Substitutions in a minibinder against an ArsR/SmtB family transcription factor

The target was an ArsR/SmtB family transcription factor from Hyphomicrobiales.

Target sequence: MNLEEPQALEIFAALSQETRLRMVRALVKAGAEGMAASAVAEAVAVPPSSASFHLAHLERAGLLTSRRESRSIIYSADFSAFSALIEFLMRDCCDGHPDVCLPAIDALSATSCCAPTKDVDQVEETSTLRSNVA

Starting binder sequence: SLPPNSPEANARILSFLLGGLEYIKALALWVQFRAELRKAGGDPEAIARIKRRYVRRFRAVLSPEKAARVERLINQ

The two are predicted to dock like this:
Amino acid sequence: MNLEEPQALEIFAALSQETRLRMVRALVKAGAEGMAASAVAEAVAVPPSSASFHLAHLERAGLLTSRRESRSIIYSADFSAFSALIEFLMRDCCDGHPDVCLPAIDALSATSCCAPTKDVDQVEETSTLRSNVA
Amino acid sequence: SLPPNSPEANARILSFLLGGLEYIKALALWVQFRAELRKAGGDPEAIARIKRRYVRRFRAVLSPEKAARVERLINQ
């Protein structure tokens, strides 16, 4: 599946919110079994109306699929949509700029490929606070 | 390729998502930045304006160290 730039931007817009990102993580962990909307709301600690709003956004973006089981709606992560996004990044976004695309590359290739060696906390000015175990 | 919804496939997607909100927002901005550069069609004034706008946007999302790295990439 070849994801185009406008579709990729829609997917990123859906992922660029704390609650929705947490929901997607929970649903990816749940795998093919998925989660009921109420279970998603509980897992990310938001009201049911907020969960329904965000789940609808994620489904419109193509990141989730849903099915009805009895009186429940069960959401599942759409692996092909996520794989298409990662492939798009490898093809079009990571045009020789590994510092921006590292986690995407790690998801599809060797862990150390394109990794910056000192990405976090390079400058240490303050003394390290030690845990005092008495 | 990996089967859909396999534990291995889900682990790879989860590793991507564990980059966090900062990383996801930065990737979105980078895709938008490149898209706007393509629309500028080589116009130097438009390119300069786009670069300044996106440097500010990256500074709003990233830590200072990461924002400085992206600014260097933008201005190459």

However plausible they may look, the structures and binding effects described here were all computed, not measured.

1. The first mutant was I24N, in the binder's second helix, where isoleucine had packed against target L15 and L21. The thing to know about I24N is that it was predicted to weaken the interaction greatly. No reliable binding pose emerged. Probably the two leucines offered asparagine's polar amide nothing to hydrogen-bond with, making it costly to bury. The starting design remained the baseline.

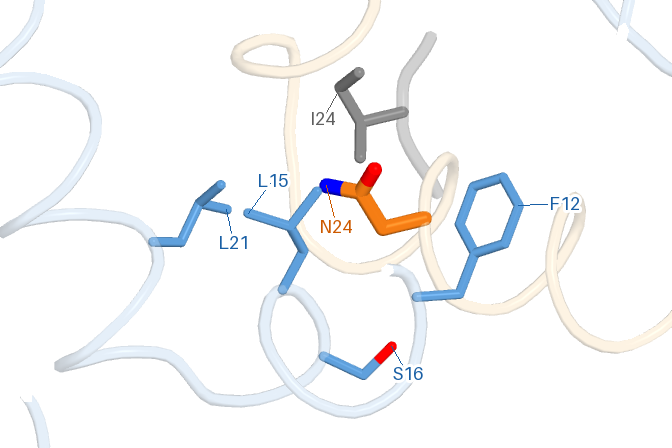
I24N near target F12, L15, S16 and L21, with the old side chain gray, the new one orange and target residues blue. Here and below, any dashes link polar atoms that lie close in one sampled model; only those that persist from model to model count as bonds in the text.

2. R12Q+L27I+K66F changed three helices. Binder L27 had rested on target F12, L89 and C101, while R12 and K66 had no consistent partners. This mutant was classed as affinity-reducing in the prediction and was dropped. Q12 reached target I86 and F66 stayed clear of the target, while I27 kept F12 and L89 but lost C101. Isoleucine branches closer to the backbone and may have filled this hydrophobic site less well, though no substitution was tested alone.

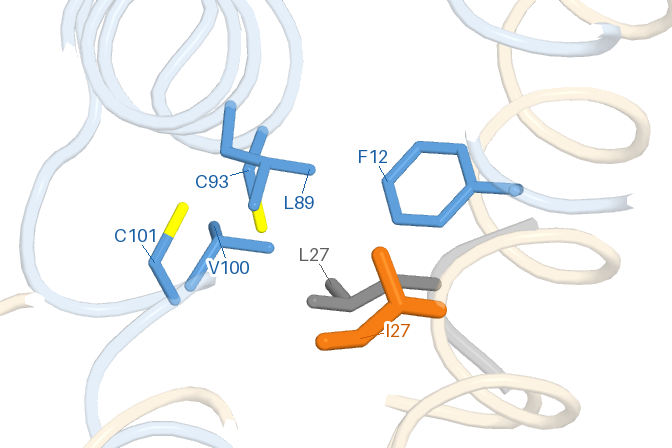
L27I beside target F12, L89, C93, V100 and C101.

3. K25R replaced a second-helix lysine that had lain against target S16. Were K25R adopted, the target would be expected to be held more weakly, so lysine stayed. Arginine only grazed S16, and the binder shifted, with its I13 trading target V28, F79 and F82 for I86. The charge was unchanged, which suggested that the broader guanidinium group fitted poorly.

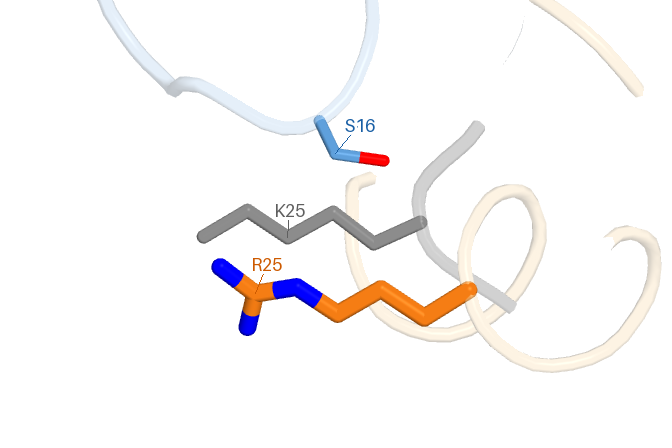
K25R next to target S16.

4. L18F enlarged a first-helix residue that had only brushed target R25. As a variant of the baseline, it was predicted to be about equally effective and was not kept. The ring lay against target R25 and K29, but packing on such flexible, charged side chains apparently added little.

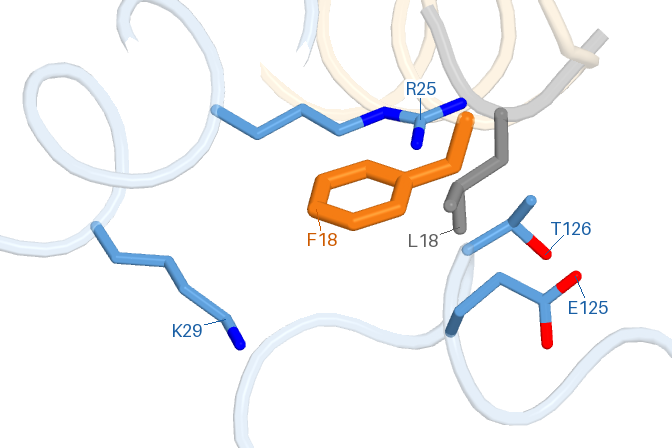
L18F with target R25, K29, E125 and T126.

5. A9S added a hydroxyl to a first-helix alanine with no lasting target contact. Computed binding strength seemed level with the baseline, which was retained. Serine found no partner either, presumably because it was, like alanine, too short to reach one.

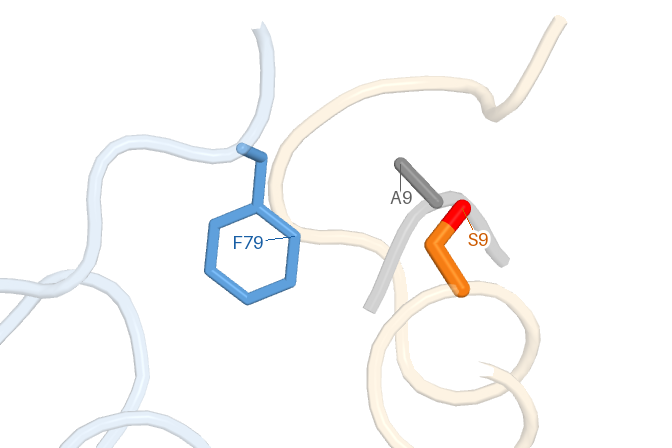
A9S and target F79.

6. L21V shortened a second-helix residue that had touched target S16 and Q17. The likely effect, as modelled, was stronger binding, and this mutant became the baseline. Valine kept both neighbors and added target E18. As the pose adjusted, binder L17 gained target L15, binder Y23 gained S109 and binder I24 gained F12. The smaller side chain may have let the helix settle more snugly.

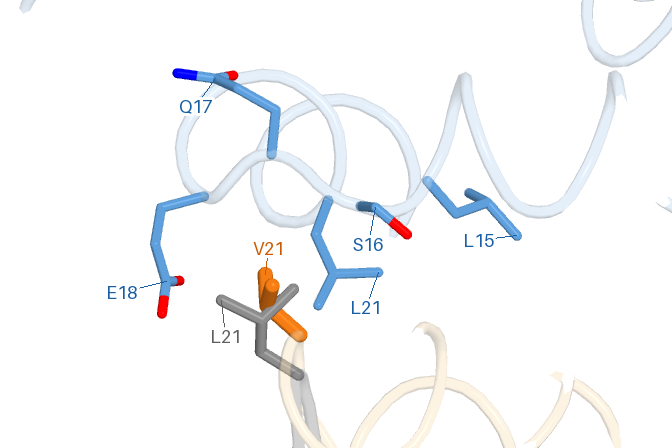
L21V among target L15, S16, Q17, E18 and L21.

7. A28P altered the middle of the second helix, where alanine had sat against target F12. The point to remember is that it was predicted to weaken the interaction severely, and it was discarded. The complex could not be modelled with confidence. Proline lacks the backbone NH needed for helical hydrogen bonding, so it probably distorted a helix that supplied much of the interface.

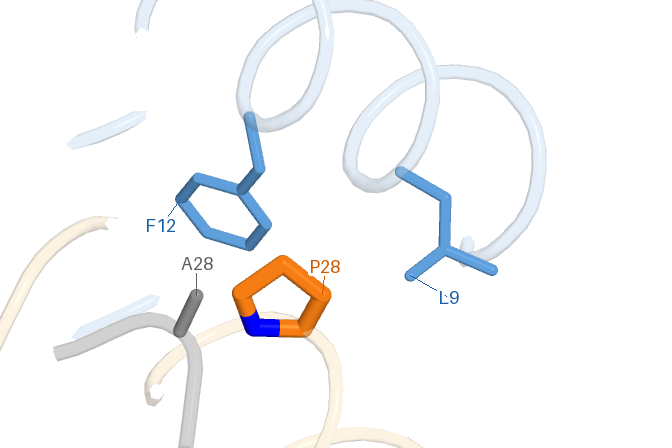
A28P facing target L9 and F12.

8. Y23V exchanged a second-helix tyrosine that had packed against target L108 and S109. The prediction classed this mutant as affinity-reducing, so tyrosine stayed. Valine scarcely reached L108, and the pose moved, again pulling binder I13 off target V28, F79 and F82. Valine probably lacked the reach or the polar tip that tyrosine had supplied.

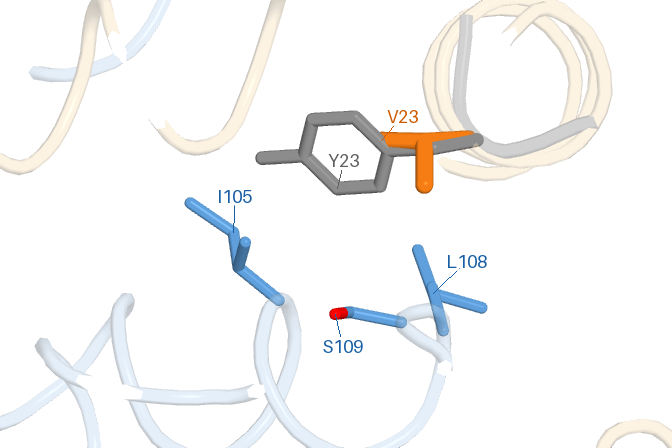
Y23V with target I105, L108 and S109.

9. A9M put a long, flexible side chain where the first-helix alanine had made no consistent contact. With A9M adopted, the target was expected to be held more tightly, and this became the baseline. Methionine reached target S83 and I86, and in the shifted pose binder F16 gained target F12, L15 and I86. Added hydrophobic packing, which serine could not offer, apparently outweighed the loss of binder I13's contact with target F79 and binder R38's salt bridge to D92.

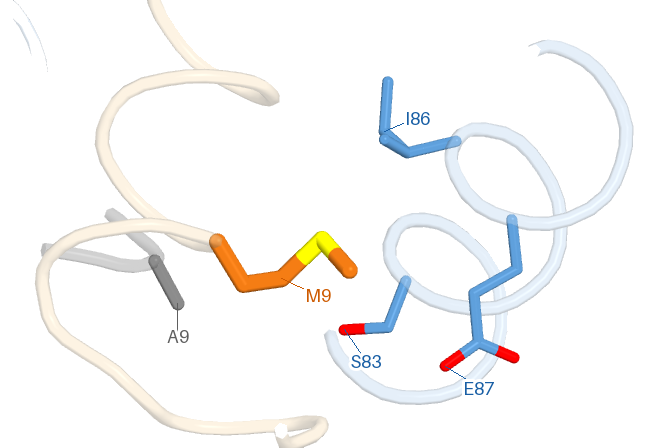
A9M near target S83, I86 and E87, with the old binder laid onto the new pose.

10. V21P+Y23F+I24F clustered in the second helix. V21 had touched target S16, Q17 and E18; Y23 had touched I105, L108 and S109; and I24 had touched F12, L15 and L21. Relative to the baseline, this was predicted to be a far weaker binder and was set aside. It yielded no trustworthy pose. Proline could have strained the helix, the missing hydroxyl could have mattered, or F24 could have crowded its site, but these effects could not be separated.

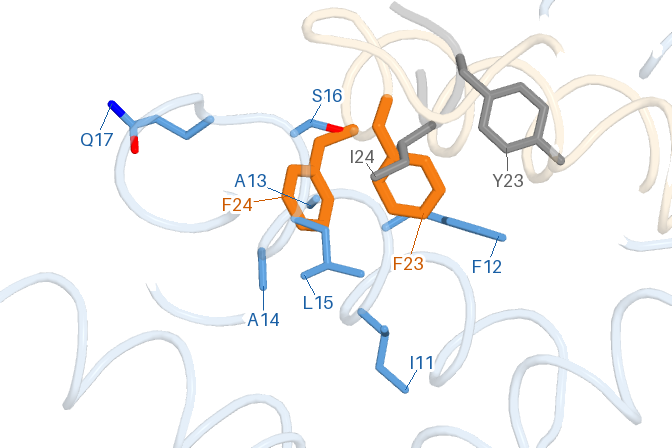
Y23F and I24F near target F12, L15, S16 and Q17, with the mutant laid onto the earlier design's pose.

11. Y23F alone removed just the hydroxyl from the tyrosine lying against target I105, L108 and S109. Predicted binding strength seemed lower than for the baseline, which stood. Phenylalanine held no lasting target contact. Together with Y23V, this suggested that hydrophobic bulk was not enough and the hydroxyl helped position the ring, although no specific hydrogen bond was identified.

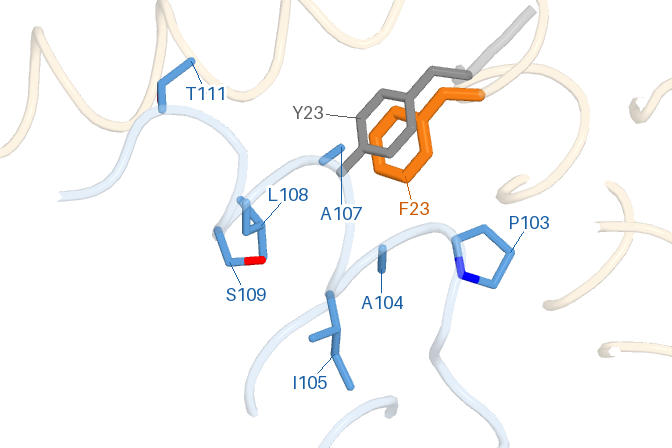
Y23F beside target P103, I105, L108 and S109.

12. L2K+I13M+R69G was spread across the binder. L2, in a loop, had grazed target E87; first-helix I13 had packed against F82; and fourth-helix R69 had rested on A107. The expected effect was much weaker binding, and the mutant was dropped. K2 and G69 had no stable partners, M13 only skimmed target I86 and L108, and binder M9 lost S83 and I86 as the pose shifted. Losing the F82 packing or loosening a helix with glycine could each have contributed.

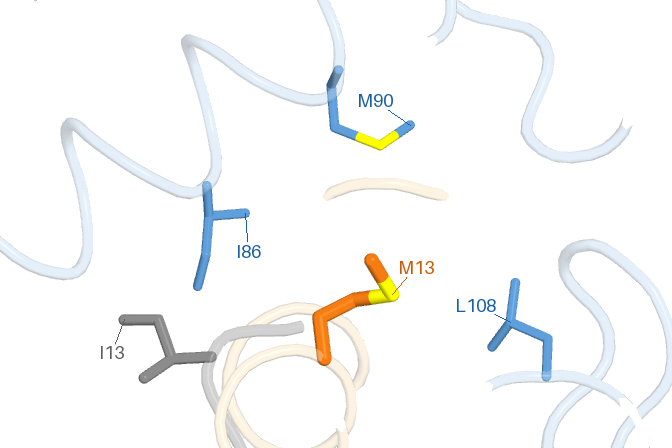
I13M near target I86, M90 and L108, with the old binder laid onto the new pose.

13. I24M replaced the branched residue touching target F12, L15 and L21 with an unbranched one. Notably, it was predicted to leave the interaction's strength about the same, and it was not adopted here. Methionine packed against target L15 and S16. The pose shifted, with binder I13 regaining target F79 while binder M9 lost S83 and I86. Set beside I24N, this implied that nonpolar character mattered more than isoleucine's exact shape.

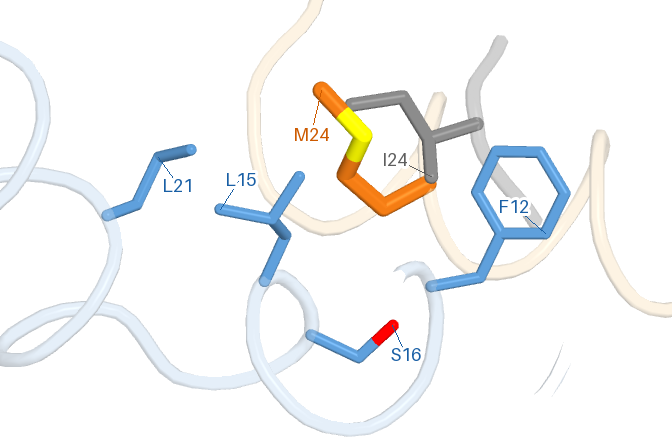
I24M among target F12, L15, S16 and L21.

14. Q32I+R38N+R69G replaced three polar residues. In the second helix, Q32 had packed against target L9, and R38 had lightly touched D92 and D95; R69 had rested on A107. This mutant was classed as strongly affinity-reducing in the prediction and was discarded. I32 kept L9, but N38 and G69 had no stable contacts, and the pose moved. Removing positive charge near the aspartates may have hurt. R69G, shared with mutant 12, was also suspect but was never isolated.

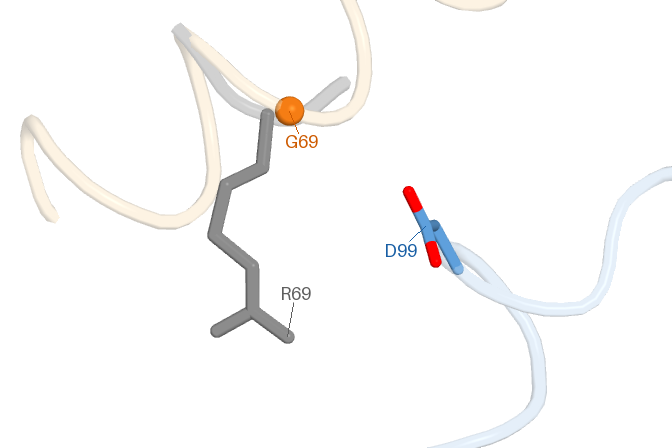
R69G and target D99, with the old binder laid onto the new pose.

15. N10R+L18E+I24M spanned the first two helices. N10 had brushed target F79, L18 had brushed R25, and I24 had packed against F12, L15 and L21. With these substitutions adopted, the target was expected to be held more tightly, and the mutant became the baseline. R10 lay against target V28 and F79, E18 had no consistent partner, and M24 kept L15. Binder P4 and I13 also gained target F79, while binder M9 lost S83 and I86. Since I24M alone had been neutral, the gain probably involved N10R, L18E or the combination. Arginine's long side chain packing near F79 was a plausible but unproven explanation.

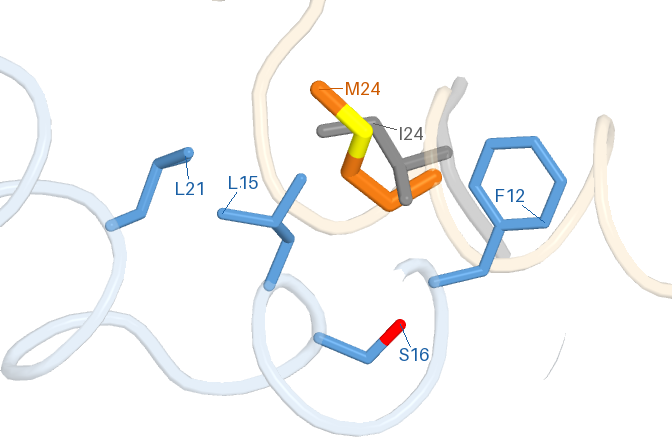
I24M, from the triple mutant, with target F12, L15, S16 and L21.

16. R12W placed a large ring in the first helix, where arginine had packed against target L108. Compared with the baseline, it was predicted to bind about equally well and was not kept. Tryptophan made only glancing contact with L108, and binder R10 lost target V28. The extra bulk apparently found no pocket to fill.

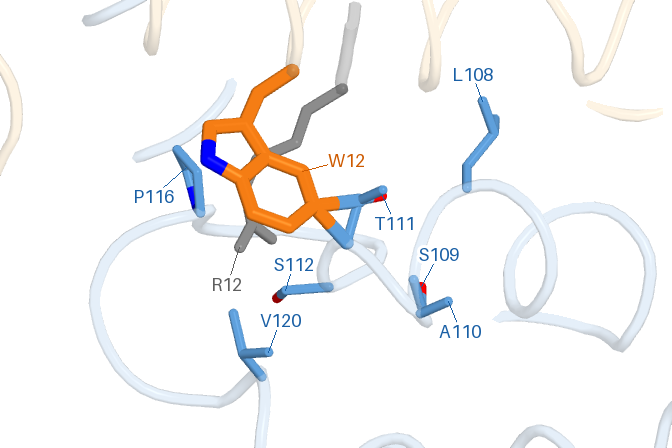
R12W near target L108, S109, A110 and T111.

The best design was mutant 15, carrying A9M+N10R+L18E+L21V+I24M. It was predicted to bind far better than the starting design, with a confidently modelled interface.

Final binder sequence: SLPPNSPEMRARILSFLEGGVEYMKALALWVQFRAELRKAGGDPEAIARIKRRYVRRFRAVLSPEKAARVERLINQ

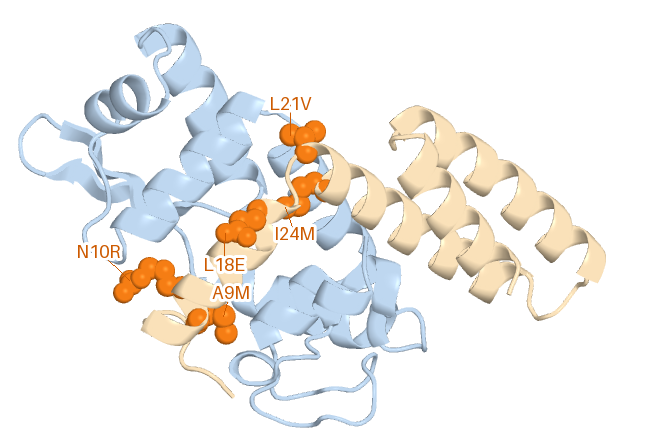
The whole final complex, with the target pale blue, the binder pale orange and side chains that differ from the start as orange spheres.

Overall, the predictions favored two intact helices presenting a mostly hydrophobic face. In the first, binder I13, L14, F16 and L17 covered target L21, V24, V28, F79, F82, L85 and L89, although of these binder positions only 13 was varied. Longer side chains at binder positions 9 and 10 accompanied gains, but M9's target contacts did not persist. Positions 12 and 18 gained nothing from aromatic bulk.

In the second helix, the predictions favored compact valine at 21, tyrosine at 23, isoleucine or methionine at 24 against target L15, and lysine at 25 beside target S16. Binder L27 and A28 covered target F12, while W30, V31 and the salt bridge from R34 to target D95 extended the interface. The predictions argued against asparagine at 24, proline at 28, arginine at 25, and valine or phenylalanine at 23. On weaker evidence from combined substitutions, they also favored keeping L27, I13, R38 and R69.